Side-chain swaps in a minibinder against an AIG2-like domain

The target is a gamma-glutamylcyclotransferase AIG2-like domain-containing protein, with this sequence: MTKEVLVATYGSLRSGQANYHVNSRAGGESIGEGWTCKEYQLGRYRGAYFPVVTLGNPVSQVRVEVFKTTEDGLHGPYDALEGFPSFYNRTQVPVRMDDGTEVMAWIYHIERNDVASEVVKHGDWVKHLDNM

We start from this 69-residue minibinder: SIRATILSYAKQIRAAIDAGDKKRIRKLAKANYKFARDNGALATMYDILADVPTEKRLKILSHFMPKHN

Modelled complex:
Amino acid sequence: MTKEVLVATYGSLRSGQANYHVNSRAGGESIGEGWTCKEYQLGRYRGAYFPVVTLGNPVSQVRVEVFKTTEDGLHGPYDALEGFPSFYNRTQVPVRMDDGTEVMAWIYHIERNDVASEVVKHGDWVKHLDNM
Amino acid sequence: SIRATILSYAKQIRAAIDAGDKKRIRKLAKANYKFARDNGALATMYDILADVPTEKRLKILSHFMPKHN
């Protein structure tokens, strides 16, 4: 059984963003962009300048870039970057890719809905940064 | 305690920002982050830092803190 692992990234891990290089270290390769099939809350983490998704208080679909990695990549560099499990948690969610396919990918999120201080109504953190 | 150490870092960071001491801000931010991460206390660290600055101070500090997804 091939353990293909997909990680849906919405912020600093995306192309052109500060932590993009972490994908390489995790053996992650981009398979393109898409939107989460369901709505979540995307905002700025309170007291910081990086994004957070919460599963509660849904607002929008979330713009993601999806990386294909391995179990070692997920449990190593991705989990380390996100402080899993004590900081961010993760859940598998459906993503509609721009090419029309649907995949299941891990998304990192926080349980407390109130950590999102500036909600991004359109759901795209990189677009949000461009308007700053 | 873990919280007390993080509070001490936050106080020193505020003073360094107010003094415009970029080298000290960087050193303190890195130390605070490493301590919080090593102790599973990143959420606590960010809660404490949210109480420290005006929006201007928060923007300055964000240049010296690691980012997450």

The site is built mostly from the target's loops. The binder's third helix lies against target Tyr45, Arg46, Ala48, Phe50 and Phe87, and its fourth helix meets target Arg44, Gly47 and Tyr49. The binder's tail, Lys67 to Asn69, reaches target residues 9 to 13, along with Asn19, Leu81, Glu82 and Tyr88. Every structure and every effect on binding here comes from a computer prediction, not from a measurement.

Trial 1. We begin with Pro53→Leu + Arg57→Lys, and predicted affinity rises sharply. Binder position 53 is in the loop before the fourth helix, and 57 is within that helix. Neither holds a lasting contact with the target before or after, so the contacts do not explain the gain. Removing a proline might let the loop settle differently, but we cannot separate the swaps. Both go into the running best.

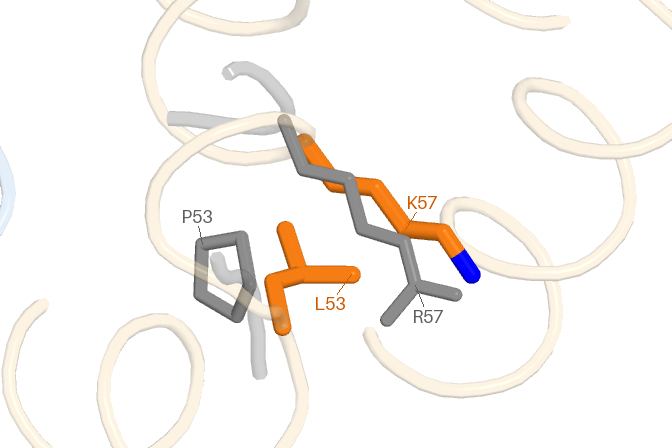
Pro53→Leu + Arg57→Lys, with old side chains gray and new ones orange; target residues, blue in the close-ups, are too distant to appear here. In every panel, a dashed line is a polar contact in that particular model; the text counts only contacts that most of the models share.

Trial 2. With Met45→Leu, in the binder's third helix, predicted affinity rises. Neither methionine nor leucine keeps hold of the target, so any explanation is indirect. Leucine is similarly hydrophobic but less flexible, and it may steady the helix that presents the neighboring side chains. Leu45 joins the running best.

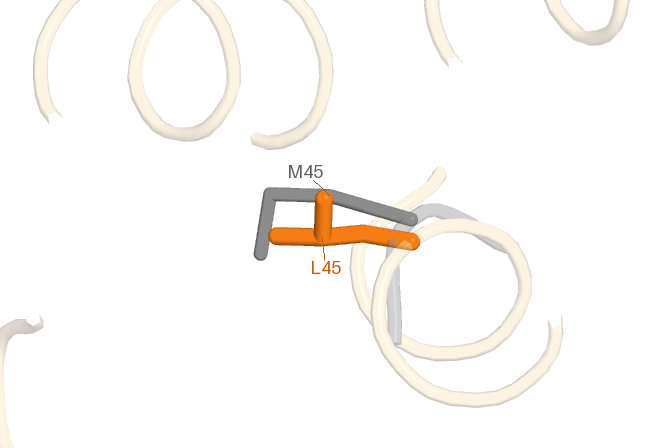
Met45→Leu, with no target residue near enough to draw.

Trial 3. Next comes Tyr46→Thr + Asn69→Phe, and predicted affinity falls steeply. In the running best, binder Tyr46 rests against target Tyr45, Ala48, Phe50 and Phe87, while binder Asn69, at the end of the tail, hydrogen-bonds to the backbone of target Tyr10 and Gly11. The variant cannot be placed reliably on the target, so we have no new contacts to read. Losing a ring at 46 could hurt, as could crowding one in at 69. We keep neither.

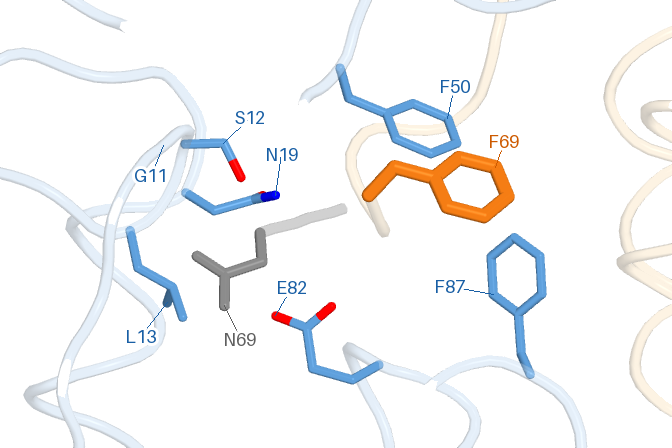
Asn69→Phe, overlaid on the earlier design's pose, near target Gly11, Ser12, Leu13 and Glu82.

Trial 4. Leu42→Ile + Lys59→Trp leaves predicted affinity about level. In the binder's third helix, isoleucine leans on target Phe87 just as leucine does. In the fourth, tryptophan keeps lysine's contact with target Tyr49 and also reaches target Met132. That extra surface brings no net benefit in this pairing, and the running best stands.

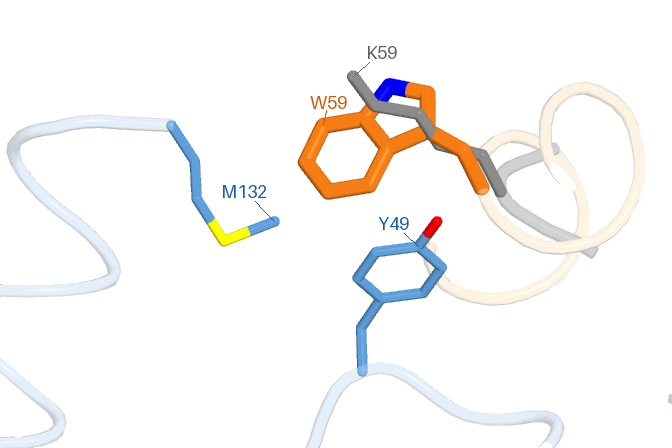
Lys59→Trp beside target Tyr49 and Met132.

Trial 5. For Ala50→His + Leu58→Thr, predicted affinity is essentially unchanged. Binder Ala50, in the third helix, touches target Arg46; histidine adds a hydrogen bond to it and reaches target Gly47. Binder Leu58, in the fourth helix, sits against that glycine, and threonine stays there while also meeting target Tyr49. Either both swaps are tolerated or their effects cancel. Neither is carried forward.

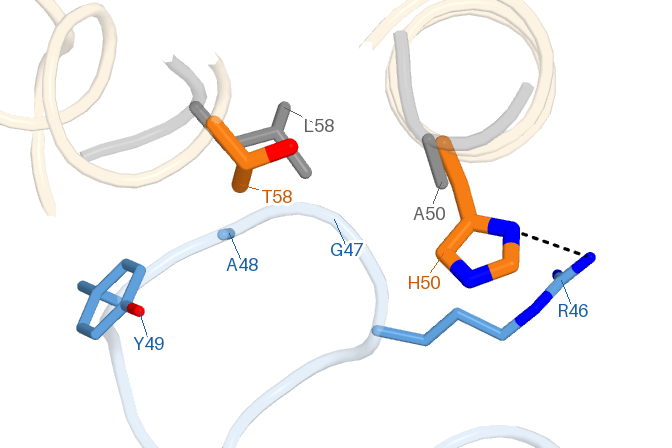
Ala50→His + Leu58→Thr along target Arg46, Gly47, Ala48 and Tyr49.

Trial 6. Now take Leu49→Phe + Asn69→Val: predicted affinity rises. Binder position 49, in the third helix, goes from no lasting contact to just grazing target Gly47. At the tail, valine gives up asparagine's side-chain hydrogen bonds and a backbone bond to target Ser12, but keeps the backbone bonds to target Gly11 and Glu82. It still nestles against target Tyr10 and Glu82, and adds Pro51 and Tyr88. A compact nonpolar group plausibly suits those ring-shaped neighbors, though this trial cannot divide the credit. Both swaps enter the running best.

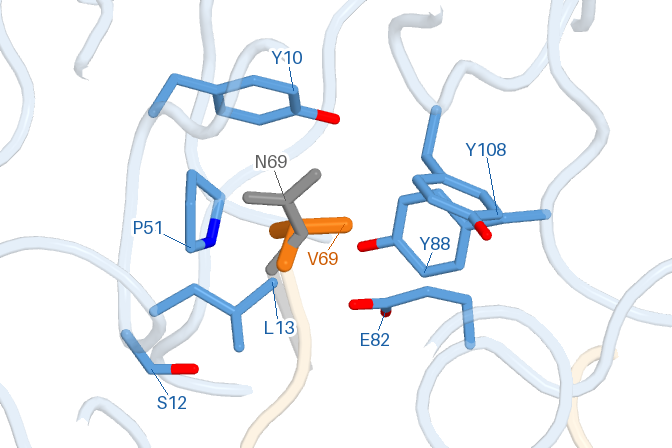
Asn69→Val among target Tyr10, Pro51, Glu82 and Tyr88.

Trial 7. Tyr46→Leu + Leu58→Arg makes predicted affinity fall a long way. Leucine at binder position 46 still meets target Tyr45, Phe50 and Phe87, but loses Ala48 and offers no flat ring to these aromatics. Arginine at 58 remains against target Gly47, bringing a long, charged side chain to a stretch flanked by the target's own Arg44 and Arg46. Either could be costly, and both are dropped.

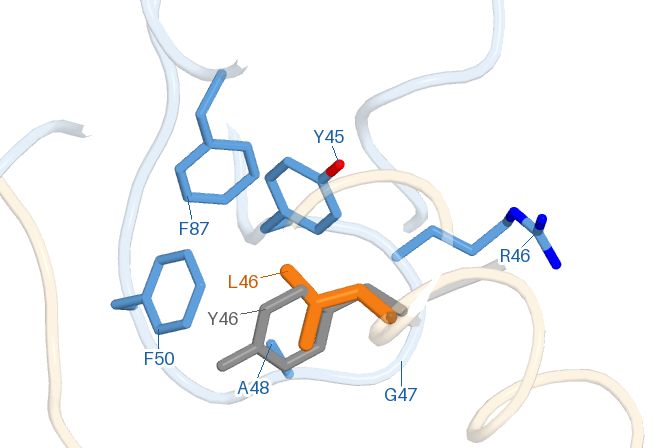
Tyr46→Leu facing target Tyr45, Ala48, Phe50 and Phe87.

Trial 8. Under Lys59→Glu alone, predicted affinity holds steady. Glutamate lies against target Tyr49 as lysine does, and binder Glu55 gains a hydrogen bond to that tyrosine. Since reversing the charge matters so little, this contact probably depends on the side chain's carbon stem more than its tip. The running best keeps Lys59.

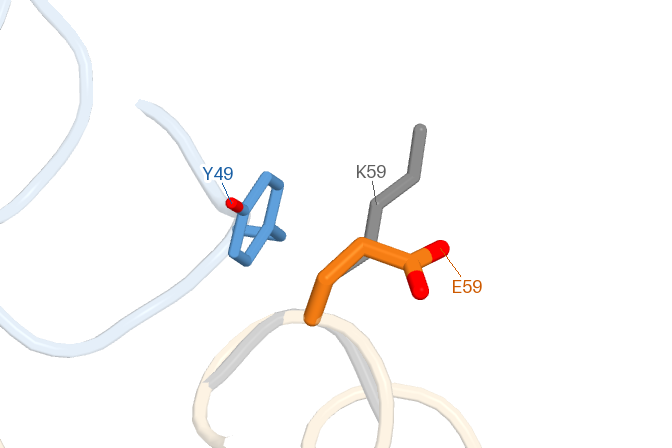
Lys59→Glu next to target Tyr49.

Trial 9. We try Ala50→Val + Ser62→Pro, and the fall in predicted affinity is large. Valine at binder position 50 keeps target Arg46 and adds Gly47. Proline at 62 loses serine's contact with target Tyr49, and further along, binder His68 trades target Phe50 for Leu81. Proline lacks the backbone hydrogen that a helix relies on, so it may distort the fourth helix and shift the tail. Valine is also a mediocre helix former and could contribute. Both are set aside.

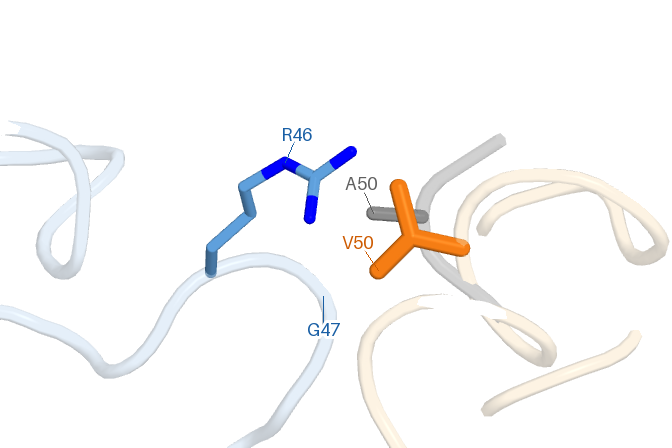
Ala50→Val beside target Arg46 and Gly47.

Trial 10. With Tyr46→Leu + Phe49→Tyr, predicted affinity falls. Tyrosine at binder position 49 only brushes target Gly47, as phenylalanine does. Leucine at 46 again keeps the target's aromatic residues but lets go of Ala48. Seeing a loss with Leu46 in different company suggests that the ring matters, although this swap is never tested alone. The running best is unchanged.

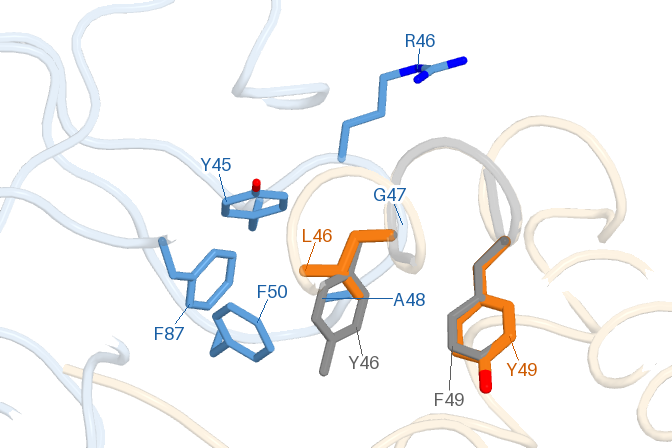
Tyr46→Leu + Phe49→Tyr near target Tyr45, Gly47, Ala48, Phe50 and Phe87.

Trial 11. The swap is Asp47→Trp, and predicted affinity falls. From the binder's third helix, aspartate forms salt bridges with target Arg46 and Arg112. Tryptophan lies against those arginines and reaches target Asp114, but it is bulky and uncharged. This positive patch seems to prefer an acidic neighbor to a large ring, so Asp47 stays.

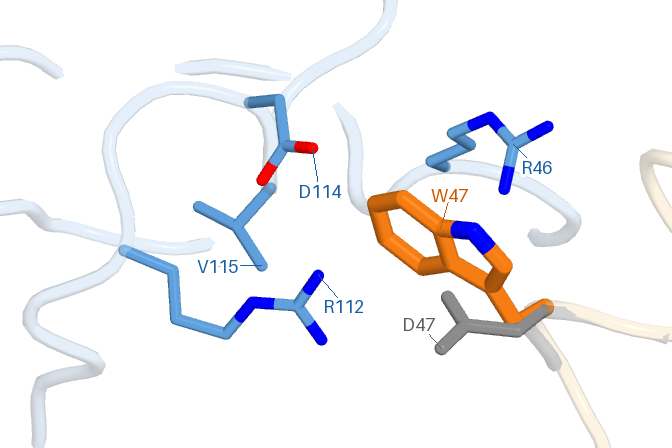
Asp47→Trp among target Arg46, Arg112, Asp114 and Val115.

Trial 12. Predicted affinity falls when we make Lys59→Glu + Val69→Asn. Binder Glu59 keeps the contact with target Tyr49. Asparagine at the binder's tip recovers hydrogen bonds to the backbone of target Tyr10 and Ser12, but loses touch with target Pro51 and Tyr88. Because Lys59→Glu makes little difference alone in trial 8, the loss points to position 69, where nonpolar packing appears to be worth more than the added hydrogen bonds. We retain Lys59 and Val69.

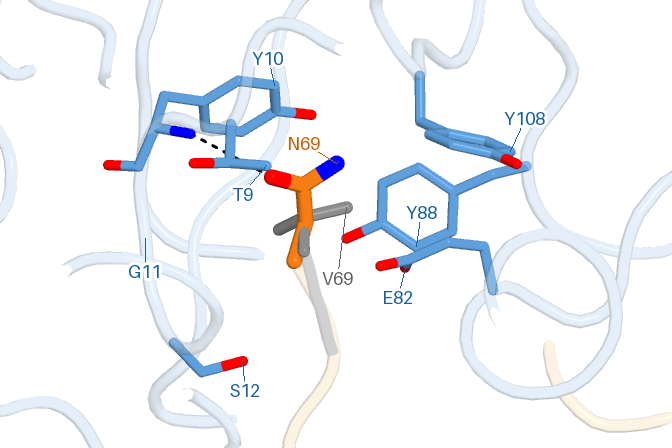
Val69→Asn near target Tyr10, Gly11, Ser12, Glu82 and Tyr88.

Trial 13. On Leu58→Phe, predicted affinity falls heavily. Both side chains sit against target Gly47, and the variant even gains a hydrogen bond from the backbone of binder Gly40 to target Ser86, so the contacts alone do not explain the loss. Glycine has no side chain, which puts position 58 up against the target's backbone, perhaps with too little room for a ring. That reading also fits the results with threonine and arginine. Leu58 remains.

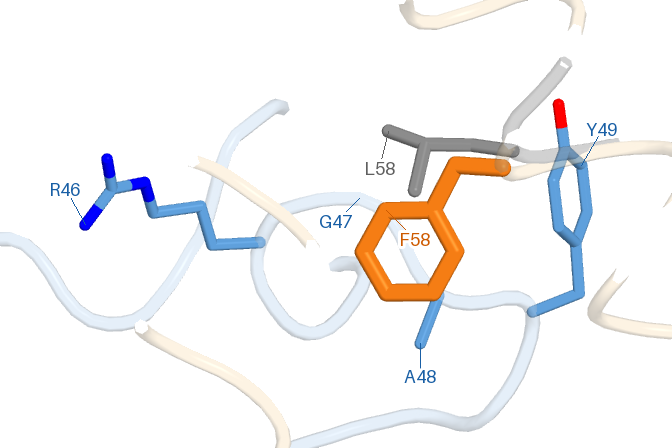
Leu58→Phe against target Arg46, Gly47, Ala48 and Tyr49.

Trial 14. Leu58→Pro + Lys67→Glu brings a large fall in predicted affinity. In the running best, binder Leu58 covers target Gly47, and the backbone of binder Lys67 hydrogen-bonds to target Asn19. The variant yields no trustworthy bound structure to compare. A proline inside the fourth helix could well disrupt it, but this trial cannot rule out the charge reversal in the tail. Both swaps are discarded.

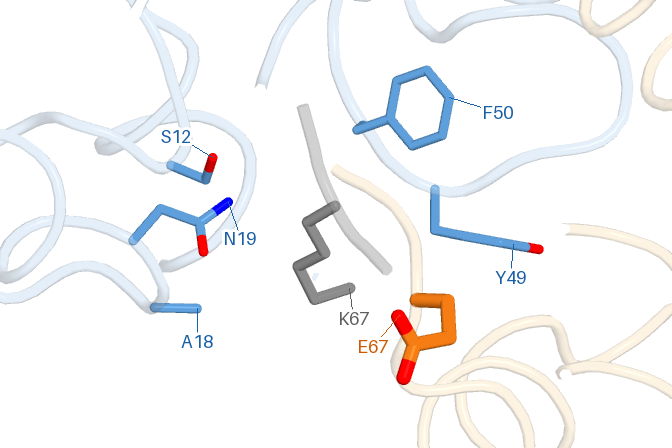
Lys67→Glu, overlaid on the earlier design's pose, near target Ser12, Ala18 and Asn19.

Trial 15. We combine His68→Phe + Val69→Asn, and predicted affinity falls. Binder His68 tucks against target Phe50, Phe87 and Tyr88 and hydrogen-bonds to the backbone of target Leu81. Phenylalanine keeps those aromatic neighbors and presses against target Leu81 and Glu82, but cannot make that bond. Asparagine again exchanges target Pro51 and Tyr88 for more hydrogen bonding. Since Val69→Asn is already implicated in trial 12, the effect of Phe68 remains uncertain. The running best keeps its tail.

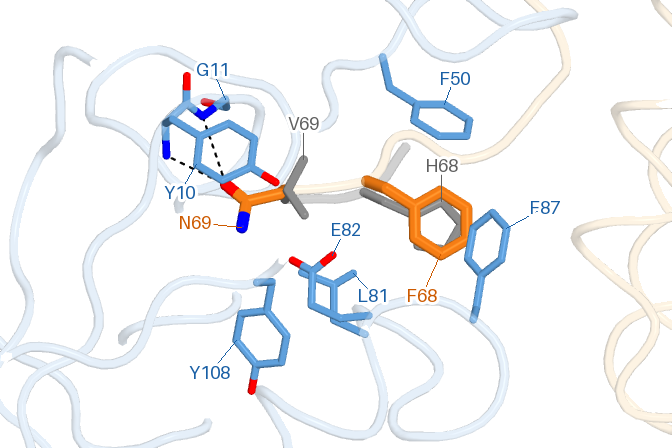
His68→Phe + Val69→Asn among target Tyr10, Gly11, Phe50, Leu81, Glu82 and Phe87.

Trial 16. After Leu42→Phe + Tyr46→Phe, predicted affinity stays about where it is. Binder position 42 still meets target Phe87, and Phe46 keeps all of tyrosine's partners, including target Ala48. In the tail, binder His68 loses target Tyr88, while binder Val69 gains a backbone bond to target Ser12. Set beside the leucine variants, this suggests that position 46 needs its ring more than its hydroxyl. Neither swap is adopted.

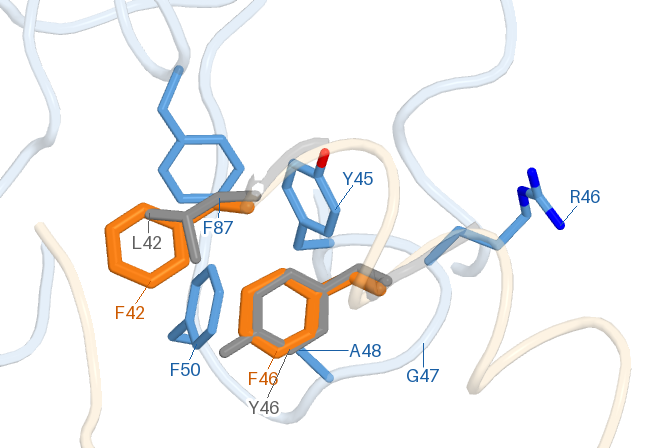
Leu42→Phe + Tyr46→Phe facing target Tyr45, Ala48, Phe50 and Phe87.

Trial 17. Asp51→Ser has no clear effect on predicted affinity. In the running best, this aspartate in the binder's third helix forms a salt bridge with target Arg46. Serine makes no lasting contact, while binder Val69 picks up a backbone bond to target Tyr10. The bridge looks dispensable, perhaps because binder Asp47 already pairs with the same arginine. Asp51 stays in place.

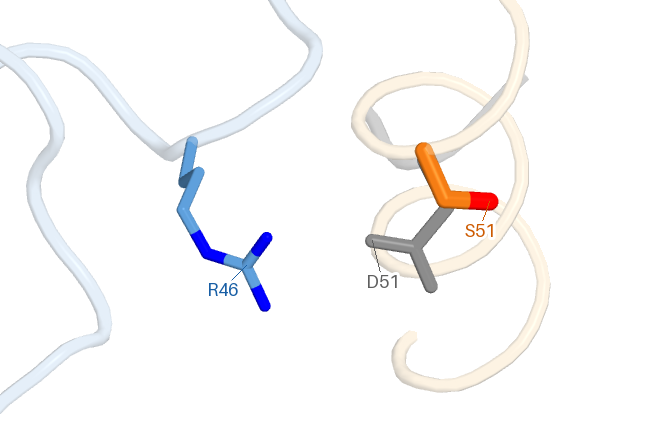
Asp51→Ser near target Arg46.

Trial 18. For Asp47→Glu, predicted affinity is much the same. The longer binder side chain gives up the salt bridges to target Arg46 and Arg112 and merely skims Arg46. Those exact pairings therefore seem unnecessary, and tryptophan's cost in trial 11 more likely comes from its bulk or from removing the negative charge. The running best keeps aspartate.

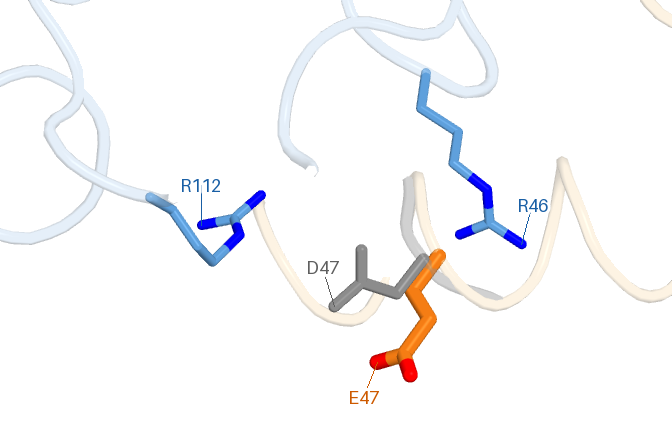
Asp47→Glu beside target Arg46 and Arg112.

Trial 19. With Lys67→Glu by itself, predicted affinity is about unchanged. The binder's backbone still hydrogen-bonds to target Asn19, as we might expect of a bond that does not use the side chain. Glutamate also touches target Ser12, and binder Glu55 gains a hydrogen bond to target Tyr49. This points to Leu58→Pro as the source of the loss in trial 14. We leave Lys67 as it is.

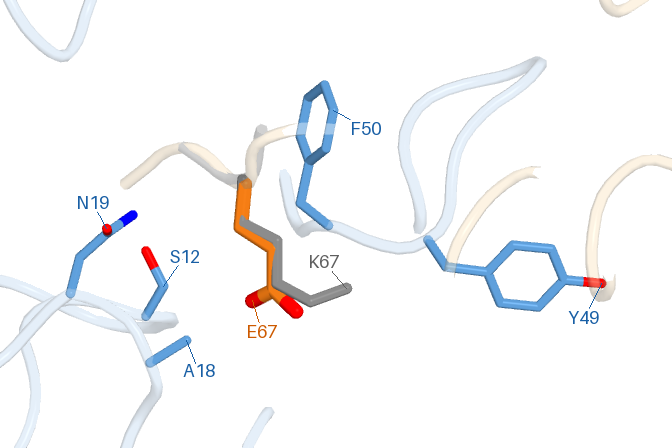
Lys67→Glu near target Ser12, Ala18 and Asn19.

The best design overall is the one from trial 6, carrying Met45→Leu + Leu49→Phe + Pro53→Leu + Arg57→Lys + Asn69→Val. Its predicted affinity is far above that of the start, and its modelled interface is confident.

Here is its sequence: SIRATILSYAKQIRAAIDAGDKKRIRKLAKANYKFARDNGALATLYDIFADVLTEKKLKILSHFMPKHV

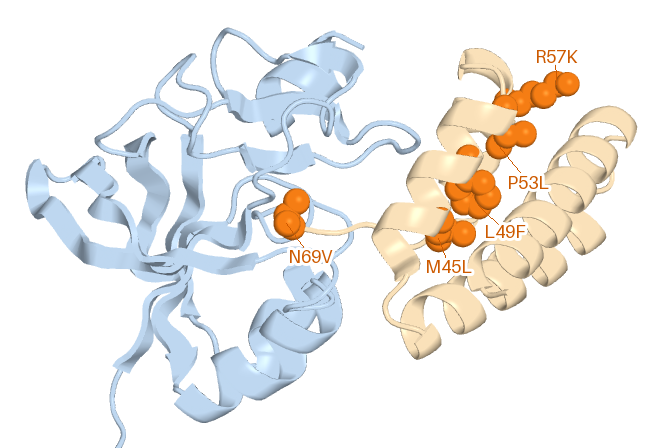
The whole final complex, with the target pale blue, the binder pale orange and the side chains that differ from the start as orange spheres.

So what does this target want from a binder? The predictions favor an aromatic ring at binder position 46, tyrosine or phenylalanine, facing target Tyr45, Ala48, Phe50 and Phe87. They favor a compact nonpolar residue at 69, with valine against target Tyr10, Pro51 and Tyr88 and the tail's backbone bonded to the target. His68 sits among the target's aromatics beside it, though its own contribution is never isolated. Position 47 does best with an acid near the target's arginines, and 58 with a modest side chain such as leucine over target Gly47.

Binder positions 42, 51, 59 and 67 appear more forgiving. Away from the contacts, the predictions favor Leu45 and the pair Leu53 and Lys57, so the binder's own framework deserves attention too. They argue against large side chains at 58, tryptophan at 47 and asparagine at 69 and, on the evidence of paired swaps, against removing the ring at 46 or putting proline in the fourth helix.